# Mutating an antibody Fv against cyanophage Pam3 gp18

The target was a cyanophage baseplate Pam3 plug gp18 domain-containing protein, or possibly just one domain of it. The site combined a partly hydrophobic strand surface with nearby loops, one of them strongly acidic. All structures and binding outcomes here were computed, and none was measured.

Target sequence: MDYEIPLNFGNQKFNIKLGTTQYKLQLIYRAEQWYLDIFDNAENPLIAGLPMLVGDNLLVQHQHIIKGALYVLNTNEDESQTFSDLSTRIKLFWSDT

Starting Fv: VH: QVQLQESGPGLVKPSETLSLTCTVSGFSKFVDHLHWVRQAPGKGLEWLGVILNESKKYYNTPFTSRLTISVDTSKNQFSLKLSSVTAADTAVYYCARRNKRKNNHWGQGTLVTVSS VL: EIVLTQSPDFQSVTPKEKVTITCRASQSVSSTLHWYQQKPDQSPKLLIKHASQSVSGIPSRFSGSGSGTDFTLTINSLEAEDAATYYCQQSEDFPRTFGQGTKLEIK

The two are predicted to dock like this:
Amino acid sequence: MDYEIPLNFGNQKFNIKLGTTQYKLQLIYRAEQWYLDIFDNAENPLIAGLPMLVGDNLLVQHQHIIKGALYVLNTNEDESQTFSDLSTRIKLFWSDT
Amino acid sequence: QVQLQESGPGLVKPSETLSLTCTVSGFSKFVDHLHWVRQAPGKGLEWLGVILNESKKYYNTPFTSRLTISVDTSKNQFSLKLSSVTAADTAVYYCARRNKRKNNHWGQGTLVTVSS
Amino acid sequence: EIVLTQSPDFQSVTPKEKVTITCRASQSVSSTLHWYQQKPDQSPKLLIKHASQSVSGIPSRFSGSGSGTDFTLTINSLEAEDAATYYCQQSEDFPRTFGQGTKLEIK
Repeated sequence: MDYEIPLNFGNQKFNIKLGTTQYKLQLIYRAEQWYLDIFDNAENPLIAGLPMLVGDNLLVQHQHIIKGALYVLNTNEDESQTFSDLSTRIKLFWSDT
Repeated sequence: QVQLQESGPGLVKPSETLSLTCTVSGFSKFVDHLHWVRQAPGKGLEWLGVILNESKKYYNTPFTSRLTISVDTSKNQFSLKLSSVTAADTAVYYCARRNKRKNNHWGQGTLVTVSS
Repeated sequence: EIVLTQSPDFQSVTPKEKVTITCRASQSVSSTLHWYQQKPDQSPKLLIKHASQSVSGIPSRFSGSGSGTDFTLTINSLEAEDAATYYCQQSEDFPRTFGQGTKLEIK
């Protein structure tokens, strides 16, 4: 089952439950790209600097830290990223399957 | 090599539902964008909608109340249902696959005539 | 909705001449504009992607240019087989939209 993670305009940090576990997610735009950082509920860093790229599961090499899948959807057909694209053309999904 | 193939009835009665299926080899959700486009006889191309995954679909504004697009990845099928058709819905219907990493591919199209 | 306006609607041209077709967008589409060729009773065929990028299998006489709102498809040394209708299409925003088409005839 794929679940959309609601995103707001601009750089952000927020709490979300993924599966049974609470995390904090941070999205930061730099160097013409969006990046995702993941923290535990106590704000300890777990994974940093995940590029928000379309393709495979962002967590593919991090299953020992977080089991599950994060996928990026980008409606820009060249997969370009601007600051204003987050929440509009760029979306994030959690998958439990 | 055939990558997309439309199929369905060529004749549909007014007020009924037009149903089409596109067989799409190797669909990858989140990566592939699957579109429906139609062309009335002698007219230009009209974009109907796209599906990006099961929860993210975009429809052209005139069709939001009548059009349903779906995908069944287990069957490699991309489907269109257009309800309450009239003669104005007579057209050649195309399915198309788009993504950055592969060439843009269109099916050969199927003519659907809406007539009594 | 982004409106694409092509010019001309129709053009009759002599073989071996250079042909230019324009597409103007009602708002910026950056470089996310594509050109299609459609011959009678055929599906559209992609000629140029992302304003100016070549497509495998397309003759080199087809080229594209532009960004933002103004785009051009150029056919150098027109061939008889190039008689077709040409469409621009934007993929910057939803709904996706096509230009009204340019019909090209050979004299």

H: and L: mark the binder's heavy and light chains, and unprefixed residues belong to the target. Numbering is sequential along each chain.

At the start, H:Phe30 and H:Leu52 rested on the strands around Leu73, while H:Arg98 and L:Arg96 formed salt bridges with Glu77 in the acidic loop. Each step was compared with the baseline, meaning the best design up to that point.

## Step 1

Our model estimated that mutating H:lysine 29 to arginine and L:histidine 50 to tyrosine greatly boosted binding. H:Arg29 kept the salt bridge to Asp2. In CDR-L2, L:Tyr50 still lay against Asp78 and added a hydrogen bond to its backbone, plausibly thanks to its longer reach. Elsewhere, H:His33 and H:His35 engaged Glu77 as L:Ser91 left it, and H:Tyr58 met Thr75. Both mutations entered the baseline.

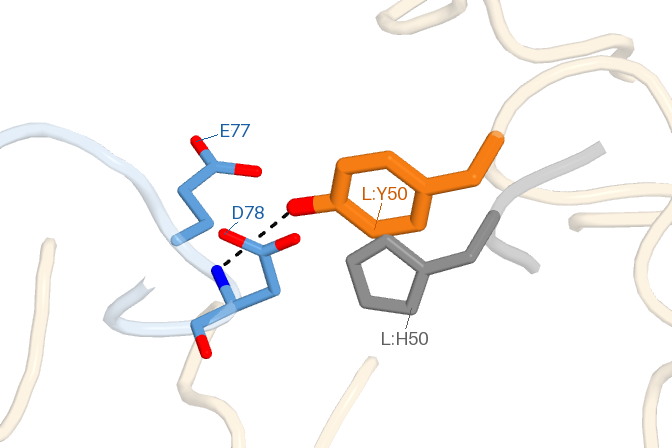
L:histidine 50 to tyrosine beside Glu77 and Asp78, with the old side chain gray, the new one orange and target residues blue. Throughout, dashed lines are the polar contacts of just the one model drawn; only those that persist from model to model count as bonds in the text.

## Step 2

Following mutation of H:lysine 100 to isoleucine and L:tyrosine 50 to histidine, the complex showed impaired predicted binding. In CDR-H3, H:Ile100 reached Val54 but gave up a positive charge and a backbone hydrogen bond with Glu77. L:His50 bonded to the backbone of Glu77 instead of Asp78, and H:His33 and H:Tyr58 came away from Thr75. The baseline stood.

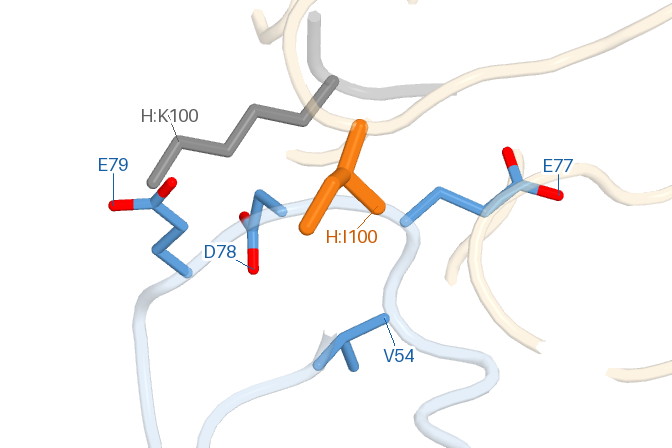
H:lysine 100 to isoleucine, with Val54, Glu77, Asp78 and Glu79.

## Step 3

The computed effect of mutating H:valine 31 to leucine and H:asparagine 53 to tyrosine was a large reduction in binding. H:Val31 had rested on Val54, while H:Asn53 only grazed Leu73 and Phe93. The larger replacements may have crowded the interface, but the variant could not be placed reliably enough to tell. Neither was kept.

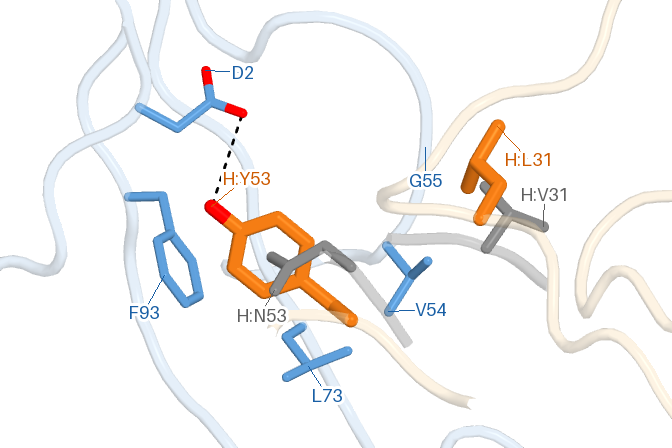
H:valine 31 to leucine and H:asparagine 53 to tyrosine, near Val54, Leu73 and Phe93.

## Step 4

The variant with H:arginine 98 to asparagine and H:lysine 100 to isoleucine was predicted to perform far worse than the baseline. H:Asn98 offered Glu77 a hydrogen bond in place of a salt bridge, and H:Ile100 again lost the backbone bond to that residue. Removing two positive charges beside an acidic loop probably hurt, and the pair was dropped.

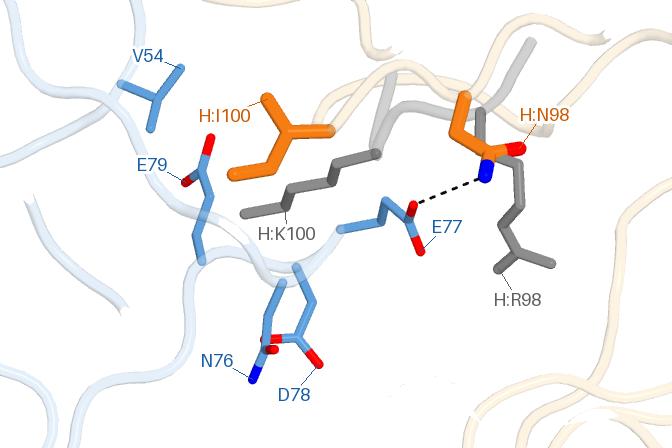
H:arginine 98 to asparagine and H:lysine 100 to isoleucine, with Val54 and Asn76 through Glu79.

## Step 5

Our model estimated that mutating H:lysine 56 to asparagine and H:arginine 98 to histidine sharply diminished binding. In CDR-H2, H:Asn56 replaced a like-charge encounter with Lys91 by a hydrogen bond, but lost the salt bridge to Glu4. H:His98 traded the Glu77 salt bridge for a hydrogen bond. These bonds apparently could not make up for the ion pairs, so the baseline stayed.

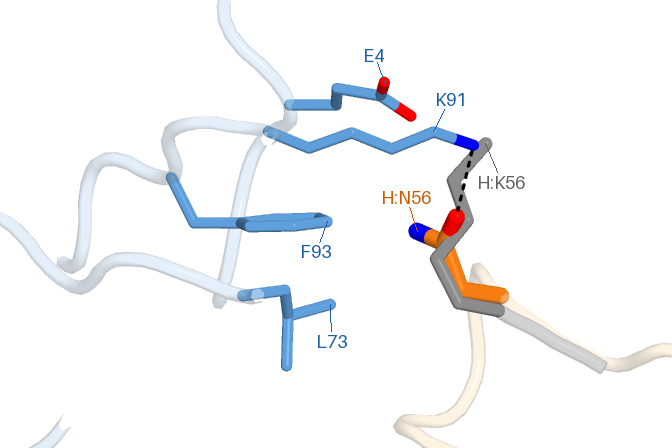
H:lysine 56 to asparagine among Glu4, Leu73, Lys91 and Phe93.

## Step 6

After mutation of L:tyrosine 50 to histidine alone, the complex showed much weaker predicted binding. The tyrosine had held Asp78 through packing and a backbone hydrogen bond, and without it no dependable arrangement emerged. Since H:Arg29 was still present, this suggested that the tyrosine mattered substantially in step 1. It was retained.

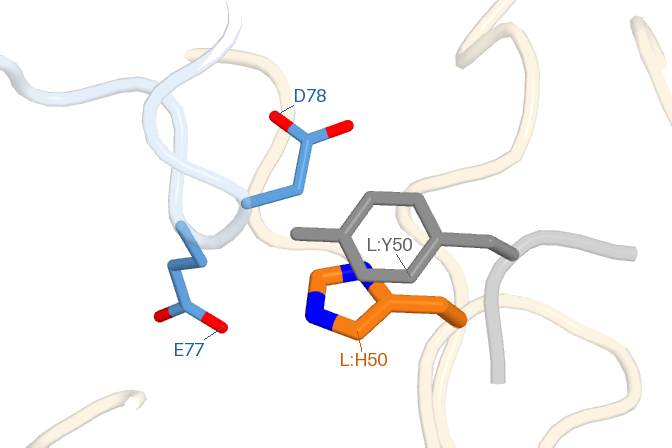
L:tyrosine 50 to histidine, with Glu77 and Asp78.

## Step 7

Judged against the baseline, the modelled effect of H:arginine 98 to tyrosine was a steep reduction in binding. The new contacts were uncertain, but a neutral ring cannot reproduce arginine's salt bridge to Glu77. Loss of that charge would also fit the asparagine and histidine results. The arginine stayed.

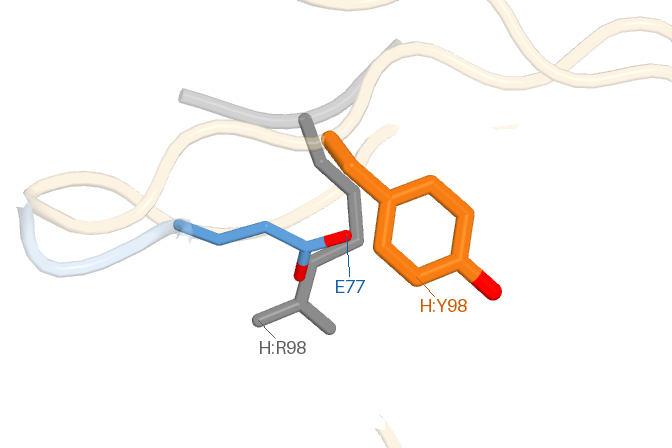
H:arginine 98 to tyrosine beside Glu77, with the variant laid onto the earlier design's pose.

## Step 8

The H:phenylalanine 30 to leucine variant was predicted to fall far below the baseline. In CDR-H1, the ring had spanned Asp2, Tyr71, Leu73 and Phe93. Leucine is hydrophobic too, but probably could not cover this partly aromatic patch as well. The variant gave no trustworthy structure of the complex and was set aside.

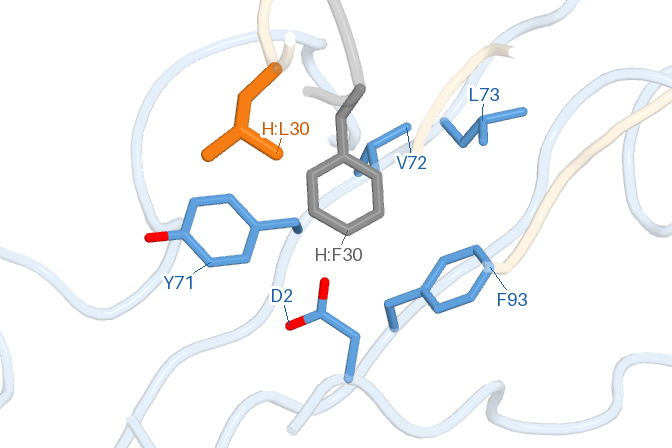
H:phenylalanine 30 to leucine, overlaid on the earlier pose near Asp2, Tyr71, Leu73 and Phe93.

## Step 9

Our model estimated that mutating H:valine 31 to isoleucine and L:tyrosine 50 to isoleucine greatly weakened binding. H:Ile31 touched Gly55 instead of Val54. L:Ile50 still met Asp78 but, with no polar group on its side chain, lost the hydrogen bond. H:His33 and H:His35 also let go of Glu77. Either mutation could have been responsible, and neither was kept.

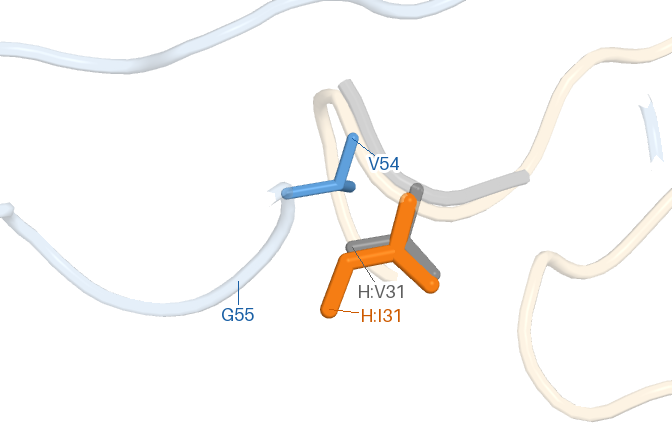
H:valine 31 to isoleucine, with Val54 and Gly55.

## Step 10

Following mutation of H:leucine 52 to isoleucine and H:asparagine 103 to glycine, the complex showed improved predicted binding. H:Leu52 had touched Leu73 and Thr75, whereas H:Ile52 touched only Leu73 here. Neither H:Asn103 nor H:Gly103 made a lasting target contact. Glycine may have eased the CDR-H3 conformation, but the contacts did not explain the gain. Both mutations joined the baseline.

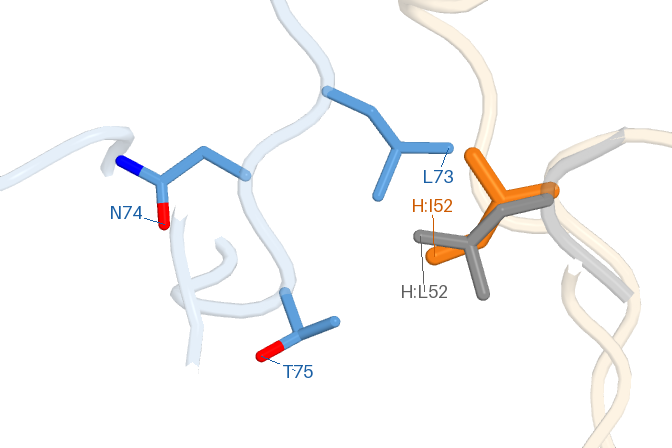
H:leucine 52 to isoleucine beside Leu73, Asn74 and Thr75.

## Step 11

The computed effect of mutating H:arginine 101 to leucine and L:tyrosine 50 to histidine was a large drop in binding. H:Arg101 had paired with Glu79 and hydrogen-bonded to the Val54 backbone, which a leucine side chain cannot do. The variant's placement was unreliable, and L:His50 had already been costly alone, so the leucine's share remained unclear. The baseline held.

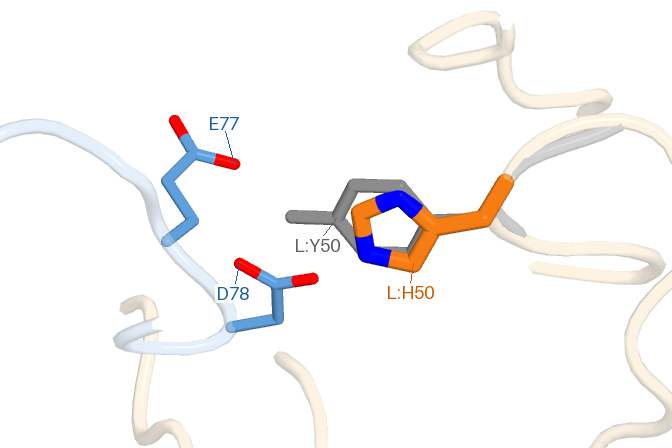
L:tyrosine 50 to histidine near Glu77 and Asp78, superimposed on the earlier design's pose.

## Step 12

The H:serine 28 to glutamate variant was predicted to perform better than the baseline. Neither side chain at this CDR-H1 position consistently touched the target, so direct contacts offered no explanation. An effect on loop shape or local charge was possible. The mutation was carried forward.

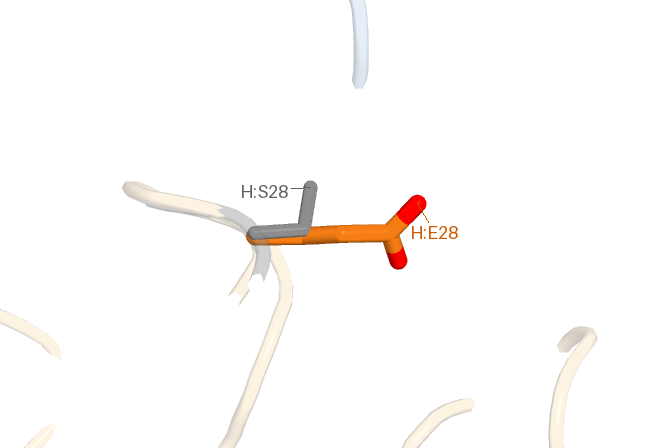
H:serine 28 to glutamate, with no target residue close enough to draw.

## Step 13

Our model estimated that mutating H:lysine 100 to arginine and L:arginine 96 to lysine diminished binding. H:Arg100 added a hydrogen bond to the Asp78 backbone. In CDR-L3, however, L:Lys96 lost both the Glu77 salt bridge and the bond to the Thr75 backbone. Although charge was conserved, lysine probably lacked the reach and branched tip to hold both partners. The pair was dropped.

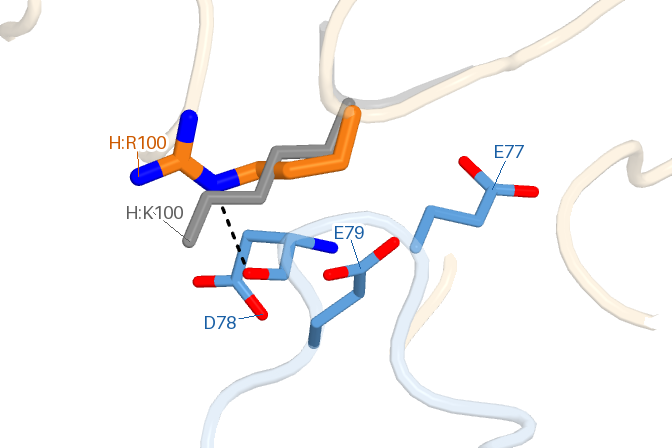
H:lysine 100 to arginine alongside Glu77, Asp78 and Glu79.

## Step 14

After mutation of H:serine 55 to arginine and L:phenylalanine 94 to tyrosine, the complex showed severely impaired predicted binding. H:Ser55 had only brushed Phe93, whereas H:Arg55 lay against Tyr71 and Phe93 and paired with Asp2. Meanwhile, H:Arg29 lost Asp2 and H:Phe30 shifted off Asp2 and Leu73, suggesting competition for an occupied patch. L:Tyr94 preserved the Thr75 contact. Neither mutation was kept.

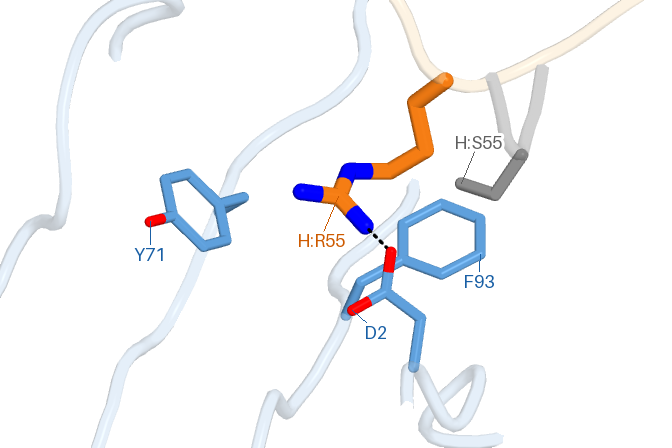
H:serine 55 to arginine near Asp2, Tyr71 and Phe93, with the old binder laid onto the new pose.

## Step 15

The modelled effect of L:phenylalanine 94 to tyrosine alone was a reduction in binding. Both rings rested on Thr75, so the contacts did not reveal why the added hydroxyl hurt. The loss was smaller than in step 14, implying that H:Arg55 had added its own cost there. The phenylalanine stayed.

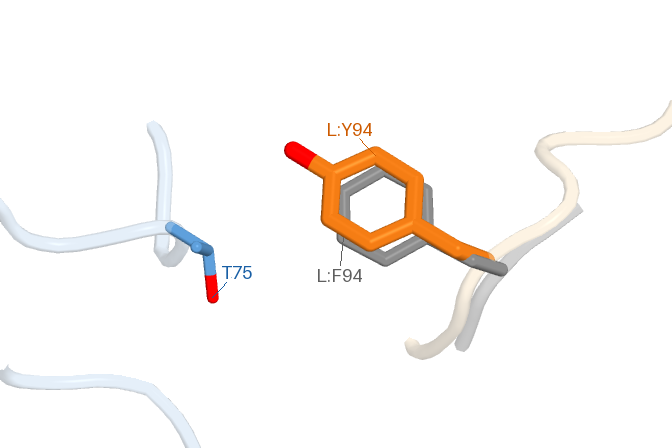
L:phenylalanine 94 to tyrosine beside Thr75.

## Step 16

The variant with H:valine 31 to glutamine and H:arginine 101 to isoleucine was predicted to perform much worse than the baseline. Polar H:Gln31 merely skimmed Val54, where valine had made a hydrophobic contact. H:Ile101 lost the Glu79 salt bridge and found no steady partner. Both losses plausibly contributed, and the baseline was unchanged.

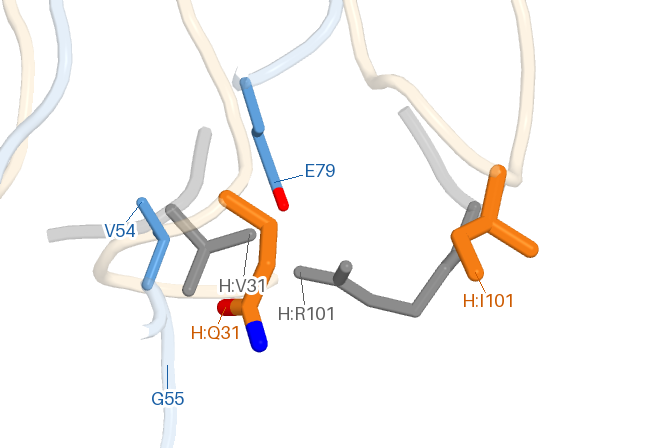
H:valine 31 to glutamine and H:arginine 101 to isoleucine, with Val54, Gly55 and Glu79.

## Step 17

Our model estimated that mutating H:histidine 33 to lysine and H:lysine 100 to tryptophan greatly diminished binding. H:His33 had bonded to the Asn74 backbone and nestled against Thr75 and Glu77, while H:Lys100 lay along Asp78 and Glu79. A flexible chain and a bulky ring may have fitted those spaces poorly, but the structure was too uncertain to say. Both were discarded.

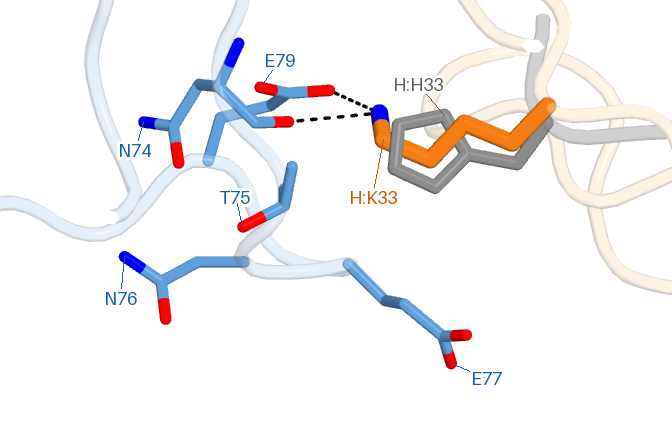
H:histidine 33 to lysine near Asn74, Thr75 and Glu77.

## The best design

The step 12 design was the best overall, with far better predicted binding than the start and a confidently modelled interface. It carried H:Glu28, H:Arg29, H:Ile52, H:Gly103 and L:Tyr50.

Final Fv: VH: QVQLQESGPGLVKPSETLSLTCTVSGFERFVDHLHWVRQAPGKGLEWLGVIINESKKYYNTPFTSRLTISVDTSKNQFSLKLSSVTAADTAVYYCARRNKRKGNHWGQGTLVTVSS VL: EIVLTQSPDFQSVTPKEKVTITCRASQSVSSTLHWYQQKPDQSPKLLIKYASQSVSGIPSRFSGSGSGTDFTLTINSLEAEDAATYYCQQSEDFPRTFGQGTKLEIK

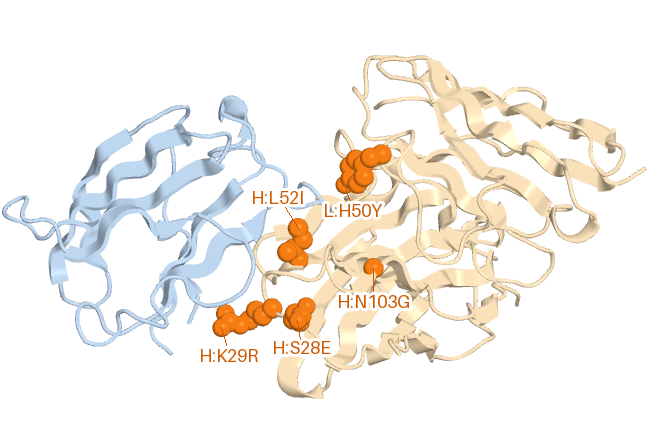
The whole final complex, with the target pale blue, the binder pale orange and side chains that differ from the start as orange spheres.

## What this target wants from a binder

Around the acidic loop, the predictions favored positive charges and well-placed hydrogen bonds. H:Arg98 at Glu77 and L:Tyr50 at Asp78 had the clearest support, since each was mutated alone. L:Arg96 at Glu77, H:Arg101 at Glu79 and H:His33 at Asn74 also looked useful, though they were tested only in pairs.

On the strands, the predictions favored the aromatic ring of H:Phe30 over Tyr71, Leu73 and Phe93. The best design flanked it with an aliphatic side chain at H:52 and positive ones at H:29 and H:56, facing Asp2 and Glu4. Phenylalanine was preferred to tyrosine at L:94, against Thr75. Compact H:Val31 appeared to suit Val54, although its larger replacements always came with a second mutation. H:Glu28 helped the prediction without any steady target contact.

The predictions argued against neutralizing the salt bridges, shrinking H:Phe30 or crowding its patch with arginine at H:55. Even conservative swaps were computed to be costly, so each side chain's shape and reach deserved as much attention as its chemical class.